A histidine sits on a helix of our target, a phosphoglycolate phosphatase from the Asgard group, offering a ring that a binder can both lean against and hydrogen-bond to. We compare a series of variants of a 63-residue minibinder at this site. Every structure and every outcome described here is a computed prediction, and none is a measurement.

The target sequence: MTELVFCKAIVFDFDGTLADSMPFLQKIGVEIMMNHFGVSKDDATEKYVSTTGLPYEHQIKMNFLDDPRNEEAIKEFEQLKIERIYEQELFPDAELTVRELTRRGFDVFVSSSTFQPTIEEYFRRRGILELFKAIVGYKPGFEKGADHLKHISSKYNIDFGDMLFVGDSLKDYERSKDFCQFIGVVGLFDFQDFRKAGHDGQMVERLSDILEIVESDYVEFPYDD

The starting binder: SDDDDLSDEEKERKRENYITMIINLIKYMIQFLEEADDDVDDDEFKFYMDAMFRILINLIAQL

The predicted pose of the binder on its target:
Amino acid sequence: MTELVFCKAIVFDFDGTLADSMPFLQKIGVEIMMNHFGVSKDDATEKYVSTTGLPYEHQIKMNFLDDPRNEEAIKEFEQLKIERIYEQELFPDAELTVRELTRRGFDVFVSSSTFQPTIEEYFRRRGILELFKAIVGYKPGFEKGADHLKHISSKYNIDFGDMLFVGDSLKDYERSKDFCQFIGVVGLFDFQDFRKAGHDGQMVERLSDILEIVESDYVEFPYDD
Amino acid sequence: SDDDDLSDEEKERKRENYITMIINLIKYMIQFLEEADDDVDDDEFKFYMDAMFRILINLIAQL
């Protein structure tokens, strides 16, 4: 039996939660390996896929140990993620999930490490900016975690007890666990990874699975007749 | 996978590539451990070491 999560506001991470970041990042990472190190596409793909689970910096350093070209390759990866962000696709069920949550009356937010103007433009281009109560992006001194969660709570008058963070990483859990409820989305990290990090709550394999878990008001649930 | 479609030369090249990746991973893990800050019970450090160990096991399984 699935245990229900009662909340009024749902805060989504962007990368790996709403956005299907892995194919996008793999494309960029493979291209950089080919361009900087002269390896074939097949070889670069194998190197990237086999070392998935680490930031690109570590993937590069592992695959091209002690290579003086590594710093420039890593820098370009970070640059291209930003420059090409609009090529990144949402998960197939992301828009449906957000639209349905909004229809049900949840306040839906985005909390992202992406610069504020960029993340707003991303959703504007996709025609779904209006589904969100607010999109909270990065700016110097104001980042995902406590900064964003306190901002949302204060500005929109939402108690942390009524807030749910939905994320795909152990850092998302760590950043939110002292503030609000958390649901993990399986991707790079699985059930055991989150359990080892101390998350004993809900996880879903697909973003749309949260639609069967979240409720806005316990009193409004249908009672068995 | 497609291992059944690979020539003997392609299979050997693939195996040699995995062995190289395993050796490089082990060397990198040693470097990563040597650079660890004495003063830090770093959840990030533990996370990366766990990930590197998982990757190592997966690479060995490909041999």
């Amino acid at each position: 039996m699935t245990e229900l999560v009662f909340c009024k506001a749902i805060v989504f991470d962007f990368d790996g939660t709403l956005a299907d970041s892995m194919p996008f990042l793999q494309k960029i990472g493979v291209e950089i390996m080919m361009n900087h190190f002269g390896v074939s596409k097949d070889d670069a793909t194998e190197k990237y896929v086999s070392t998935t689970g680490l930031p690109y910096e570590h993937q590069i350093k592992m695959n091209f140990l002690d290579d003086p070209r590594n710093e420039e390759a890593i820098k370009e990866f970070e640059q291209l993620k930003i420059e090409r962000i609009y090529e990144q696709e949402l998960f197939p069920d992301a828009e449906l999930t957000v639209r349905e949550l909004t229809r049900r009356g949840f306040d839906v937010f985005v909390s992202s490490s992406t610069f504020q103007p960029t993340i707003e433009e991303y959703f504007r281009r996709r025609g779904i900016l209006e589904l969100f109560k607010a999109i909270v992006g990065y700016k110097p001194g104001f980042e995902k975690g406590a900064d964003h969660l306190k901002h949302i709570s204060s500005k929109y008058n939402i108690d942390f007890g009524d807030m749910l963070f939905v994320g795909d990483s152990l850092k998302d859990y760590e950043r939110s666990k002292d503030f609000c409820q958390f649901i993990g989305v399986v991707g790079l990290f699985d059930f055991q990874d989150f359990r080892k990090a101390g998350h004993d709550g809900q996880m879903v394999e697909r973003l749309s699975d949260i639609l069967e878990i979240v409720e806005s008001d316990y009193v409004e649930f249908p009672y068995d007749d | 996978s497609d291992d059944d479609d690979l020539s003997d030369e392609e299979k050997e090249r693939k195996r040699e590539n995995y062995i190289t990746m395993i050796i490089n991973l082990i060397k990198y893990m040693i470097q990563f451990l040597e650079e660890a800050d004495d003063d830090v019970d770093d959840d990030e450090f533990k996370f990366y070491m766990d990930a590197m160990f998982r990757i190592l096991i997966n690479l060995i399984a490909q041999l």

That histidine is the target's His58. In the starting design, our current lead, the binder's Tyr28 and Phe32 reach it from helix 1, and Tyr48 and Met52 from helix 2. Nearby, the target presents the hydrophobic side chains of Leu54, Met62 and Leu65.

Problem: What would you expect if Asn24→Val were applied to helix 1 of the binder?

Solution: Expect much weaker binding. Asn24 rests against the target's Leu65, but with valine the binder has no reliably predicted pose. Leucine might seem to invite a hydrophobic partner, yet valine lacks the polar amide and branches close to the backbone, which suits helices poorly. Either could matter, and Asn24 stays.

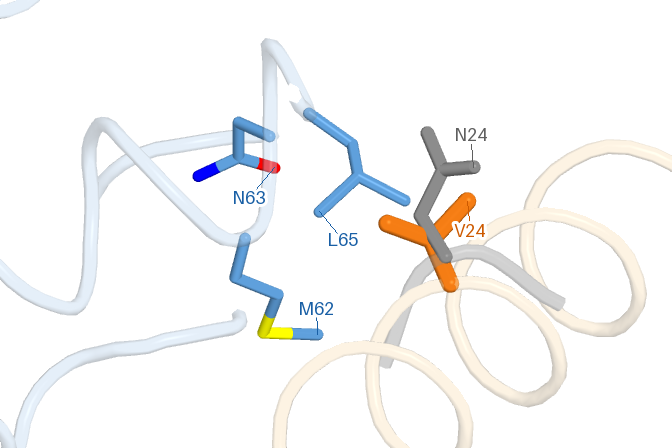
Asn24→Val, with the old side chain in gray, the new one in orange, and the target's Met62, Asn63 and Leu65 in blue. Here and below, any dashes link polar atoms that lie close in one sampled model; the text counts only contacts that most of the models share.

Problem: What's the likely effect of Ile55→Thr, in the binder's helix 2?

Solution: Likely a loss in binding. Isoleucine lies against the target's Thr51 and Leu54, whereas threonine reaches only Thr51. The binder's Tyr48 also loses touch with Leu54. The smaller, more polar side chain probably leaves that leucine less well covered, so we keep Ile55.

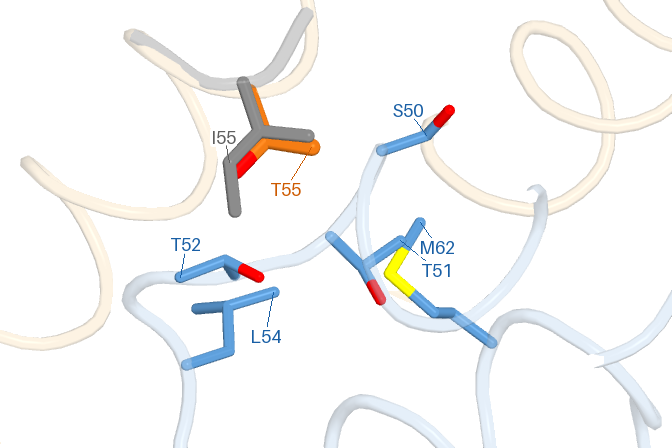
Ile55→Thr beside the target's Thr51, Leu54 and Met62.

Problem: Is the effect on affinity of Tyr28→Leu, in the binder's helix 1, positive, negative, or null?

Solution: Strongly negative, by prediction. Tyr28 hydrogen-bonds to the target's His58 and nestles among His58, Lys61, Met62 and Leu65. With leucine, no dependable arrangement of the complex emerges. Hydrophobic character alone is apparently no substitute for a broad ring tipped with a hydroxyl.

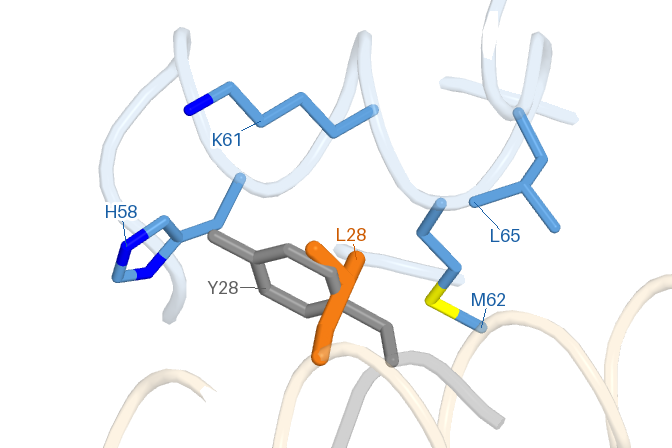
Tyr28→Leu among the target's His58, Lys61, Met62 and Leu65.

Problem: What's the binding verdict on Met21→Ser, in the binder's helix 1?

Solution: Unfavorable: much weaker predicted binding. Met21 only grazes the target's Glu46, Lys47, Ser50 and Asn63, yet the serine variant cannot be placed with any certainty. Such light contacts do not explain so large a loss. The current lead stands.

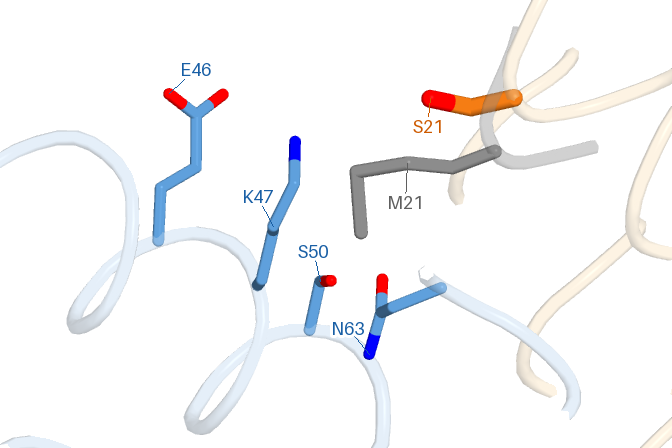
Met21→Ser near the target's Glu46, Lys47, Ser50 and Asn63.

Problem: What would you expect if the binder carried Tyr28→Ser?

Solution: Expect far weaker binding, with no trustworthy pose. Serine retains a hydroxyl, but is probably too short to reach the target's His58 or fill the space beside Lys61, Met62 and Leu65. Together with the leucine trial, this suggests that tyrosine's size and shape matter, and Tyr28 stays.

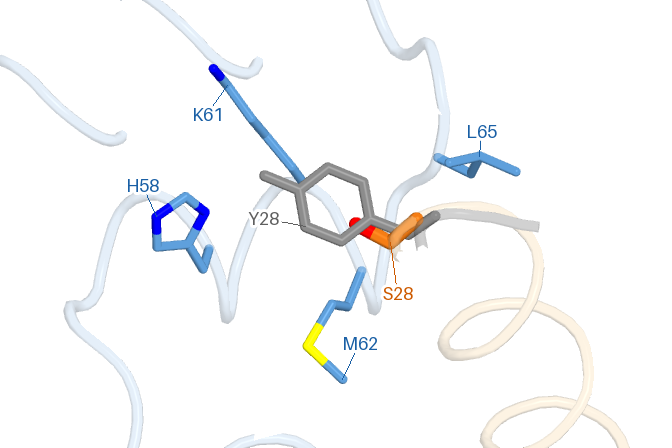
Tyr28→Ser laid onto the earlier design's pose, with the target's His58, Lys61, Met62 and Leu65.

Problem: What's the likely effect of Met52→Arg, in the binder's helix 2?

Solution: Likely a large loss in binding. Met52 presses against the target's Leu54 and His58, and with arginine the binder's placement becomes uncertain. A plausible reason is that a charged group must shed water to occupy this largely nonpolar spot. We keep methionine.

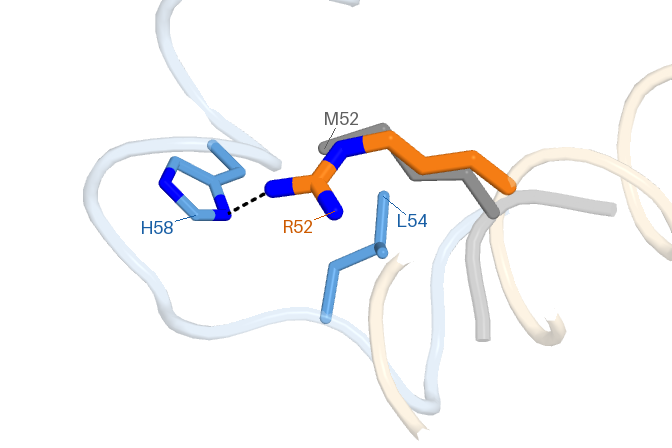
Met52→Arg next to the target's Leu54 and His58.

Problem: Does Phe32→Leu, in the binder's helix 1, have a positive, negative, or null effect on affinity?

Solution: Roughly null, as modelled. Phenylalanine leans on the target's His58, while leucine merely brushes it. The binder's Phe47 also loses contact with the target's Leu170, and the binder's Ala51 with the target's Leu54. These losses appear to cost little, but without a gain the current lead remains.

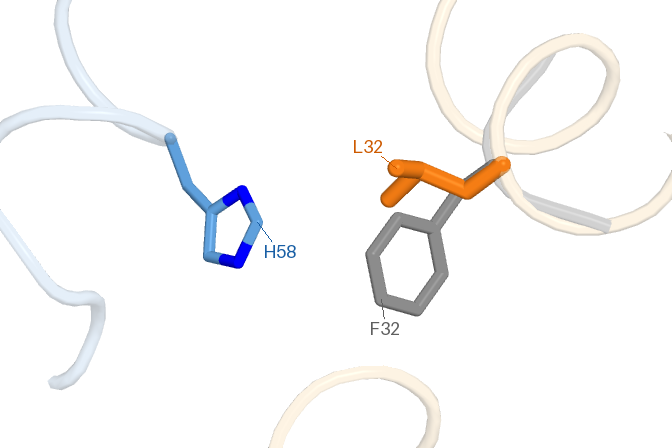
Phe32→Leu beside the target's His58.

Problem: What's the binding verdict on Phe32→Val, at the same binder position?

Solution: Indifferent: no real change in predicted binding. Valine gives up the contact with the target's His58 and finds no lasting replacement. Two smaller residues now do about as well as Phe32, which suggests that its ring contributes little, though we carry it forward.

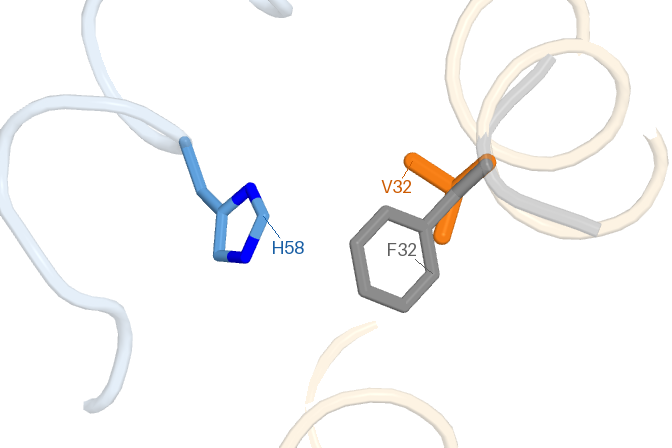
Phe32→Val with the target's His58.

Problem: What would you expect from Leu25→Thr, in the binder's helix 1?

Solution: Expect stronger binding, probably. Both side chains touch the target's Met62, and the new contact appears one turn away, where the binder's Met21 settles against the target's Lys47. Perhaps the smaller threonine lets the helix seat more closely. This variant becomes the current lead.

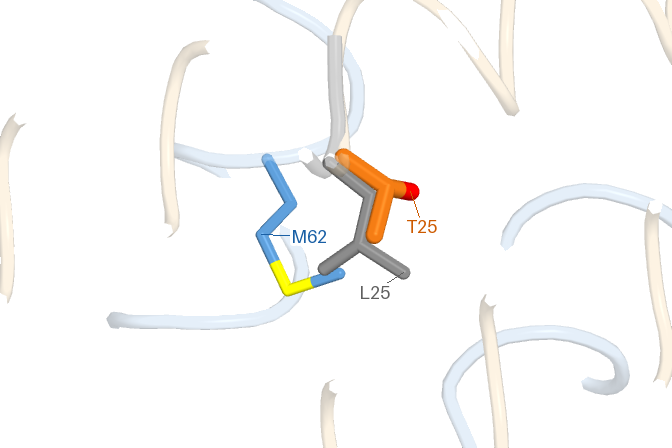
Leu25→Thr next to the target's Met62.

Problem: With Thr25 in place, what's the likely effect of the binder mutation Met21→Tyr?

Solution: Likely a large loss in binding. Met21 now lies along the target's Glu46 and Lys47, whereas the tyrosine variant finds no convincing pose. Since both small serine and bulky tyrosine fare badly, the site seems to prefer a slender, flexible chain against the carbon stems of those charged residues. Met21 stays.

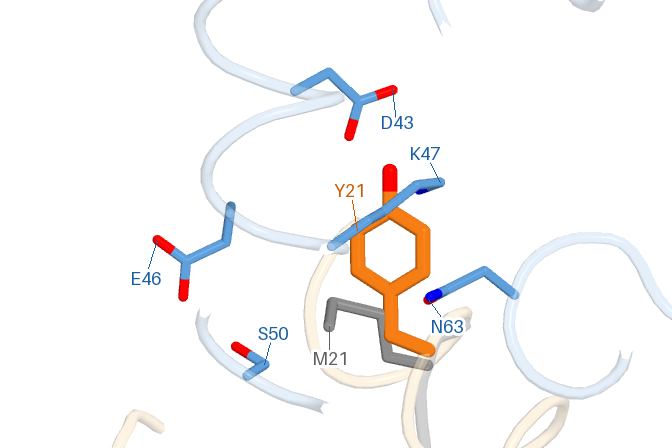
Met21→Tyr laid onto the earlier design's pose, near the target's Glu46, Lys47, Ser50 and Asn63.

Problem: Is the effect of the binder mutation Met52→Ala on affinity positive, negative, or null?

Solution: The computed effect is sharply negative. In the current lead, Met52 contacts the target's Leu54 and Met62, and with alanine the complex is no longer reliably predicted. Alanine presumably leaves a hollow where arginine brought a charge, so this position appears to need nonpolar bulk. We again keep methionine.

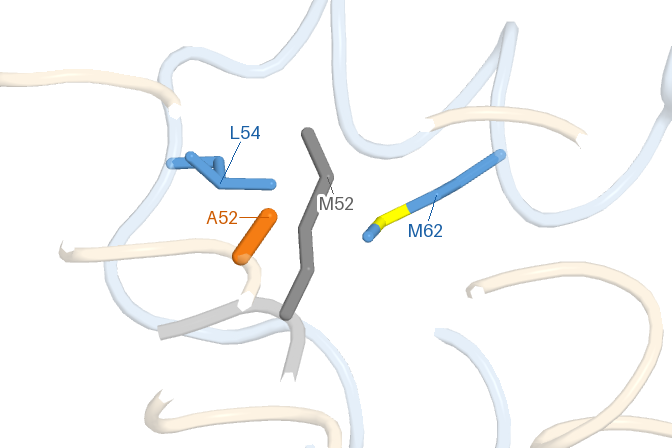
Met52→Ala beside the target's Leu54 and Met62.

Problem: What's the binding verdict on Lys46→Gly, in the binder's helix 2?

Solution: Indifferent: modelled binding is about the same. The binder's Lys46 sits near another positive charge, the target's Lys196, while glycine makes no persistent contact. Meanwhile the binder's Phe47 trades the target's Phe189 for Lys171 and Glu174. Any relief from repulsion may be offset by glycine's tendency to loosen a helix, and the mutation is not kept.

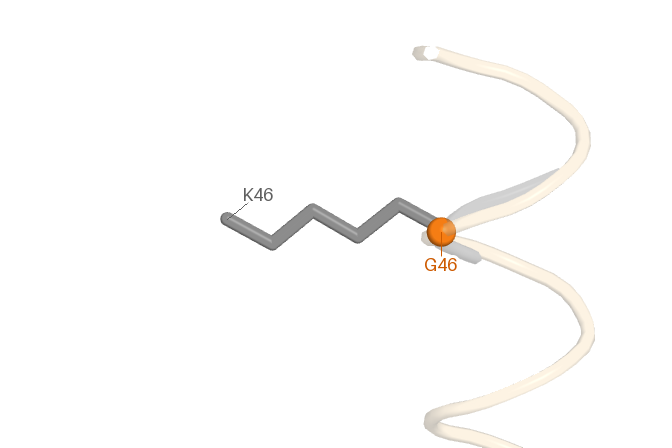
Lys46→Gly, with the old binder laid onto the new pose and no target residue close enough to draw.

Problem: What would you expect if Phe47→Val were applied to the binder's helix 2?

Solution: Expect roughly unchanged binding. Phe47 meets the target's Phe189, and valine has no consistent partner on the target. A pair of aromatic rings can look important, but this one seems dispensable. The current lead is unchanged.

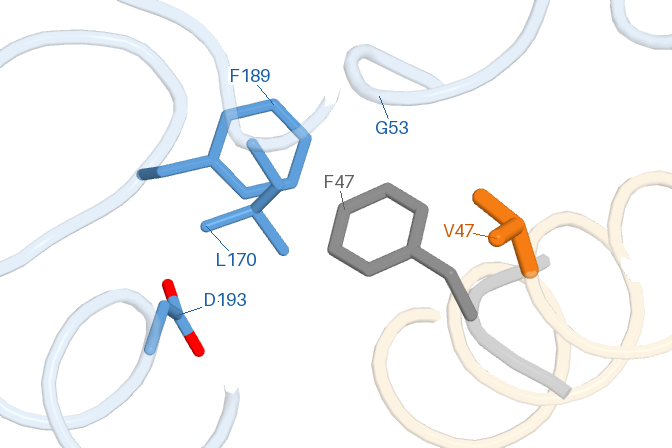
Phe47→Val with the target's Gly53, Leu170, Phe189 and Asp193.

Problem: What's the likely effect of Ala51→Met, in the binder's helix 2?

Solution: Likely a gain in binding. Alanine touches only the target's Leu54, while methionine also reaches Gly53 and Phe189. In addition, the binder's Arg54 gains a hydrogen bond to the backbone of the target's Leu188. The longer nonpolar chain probably fills space between the target's loops. With Thr25 and Met51, this is now the current lead.

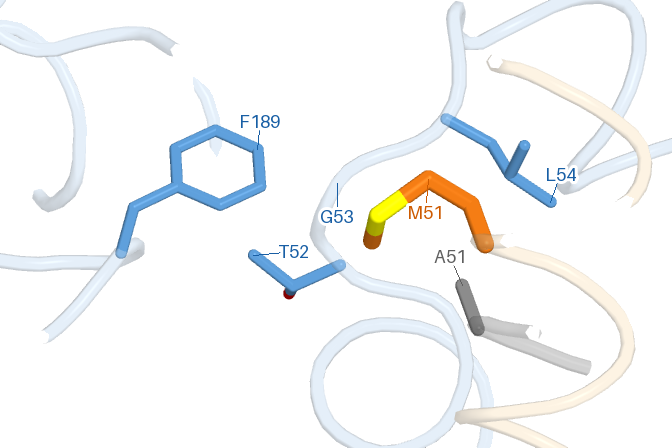
Ala51→Met among the target's Thr52, Gly53, Leu54 and Phe189.

Problem: Is the binder mutation Phe47→Tyr positive, negative, or null for affinity?

Solution: About null, by prediction. Tyrosine preserves the contact with the target's Phe189 and adds a hydrogen bond to the backbone of the target's Gly53. That bond may simply replace ones both partners could make with water. The position again looks tolerant, and Phe47 stays.

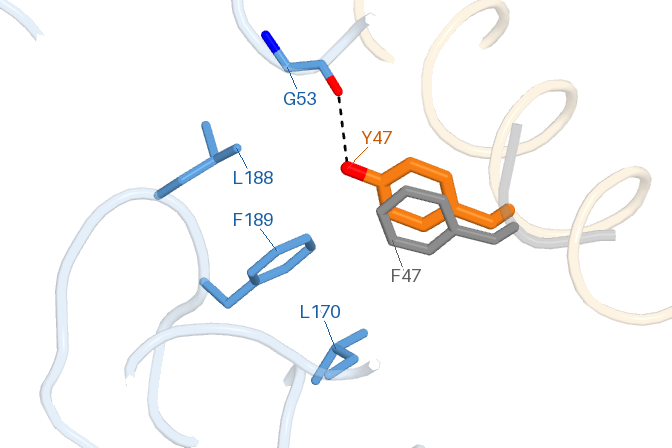
Phe47→Tyr near the target's Gly53, Leu170, Leu188 and Phe189.

Problem: What's the binding verdict on Asn17→Leu, in the binder's helix 1?

Solution: Favorable: stronger predicted binding. Asparagine scarcely reaches the target's Asp43 and Lys47, whereas leucine rests against Asp43 and Glu46. The binder's Arg13 gains a salt bridge to the target's Asp43, and the binder's Asn24 a hydrogen bond to the backbone of the target's Asn63, although the binder's Arg54 loses its bond to the target's Leu188. Leucine favors helices and may steady this stretch against the target. The mutation joins the current lead.

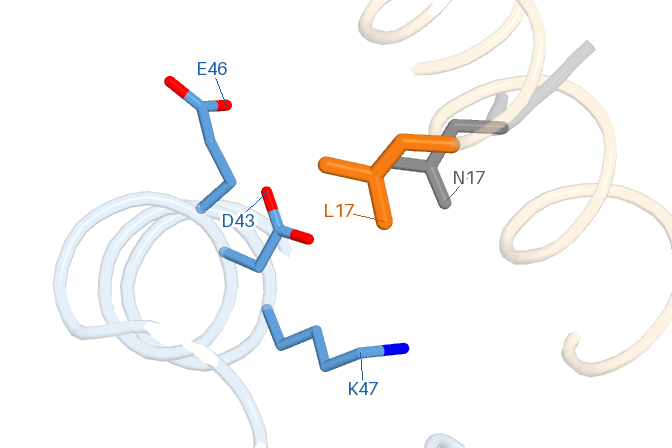
Asn17→Leu beside the target's Asp43, Glu46 and Lys47.

The best design of the series combines Asn17→Leu, Leu25→Thr and Ala51→Met. It ranks far above the start, and its interface is predicted with confidence.

Its sequence: SDDDDLSDEEKERKRELYITMIINTIKYMIQFLEEADDDVDDDEFKFYMDMMFRILINLIAQL

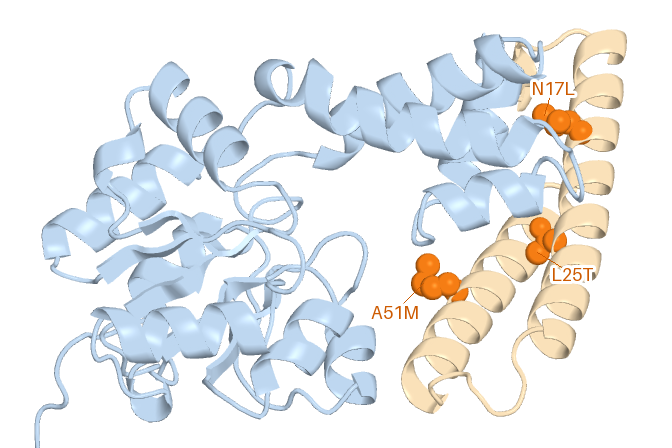
The whole final complex, with the target in pale blue, the binder in pale orange, and the side chains that differ from the start as orange spheres.

So what does this target want from a binder? At the center, the predictions favor a tyrosine at binder position 28, bonding to the target's His58 and lying against Lys61, Met62 and Leu65. They also favor substantial nonpolar side chains over the target's Leu54, supplied by the binder's Met51, Met52 and Ile55.

Along the binder's helix 1, they favor leucine at 17 against the target's Asp43 and Glu46, flexible methionine at 21 beside its Lys47, asparagine at 24 by the backbone of its Asn63, and compact threonine at 25 on its Met62. Binder positions 32, 46 and 47 tolerate the mutations tried, with no predicted gain.

The predictions argue against replacing the binder's Tyr28 with something smaller, shrinking or charging Met52, making Ile55 smaller and more polar, putting valine at 24, or exchanging Met21 for a short polar chain or a bulky ring.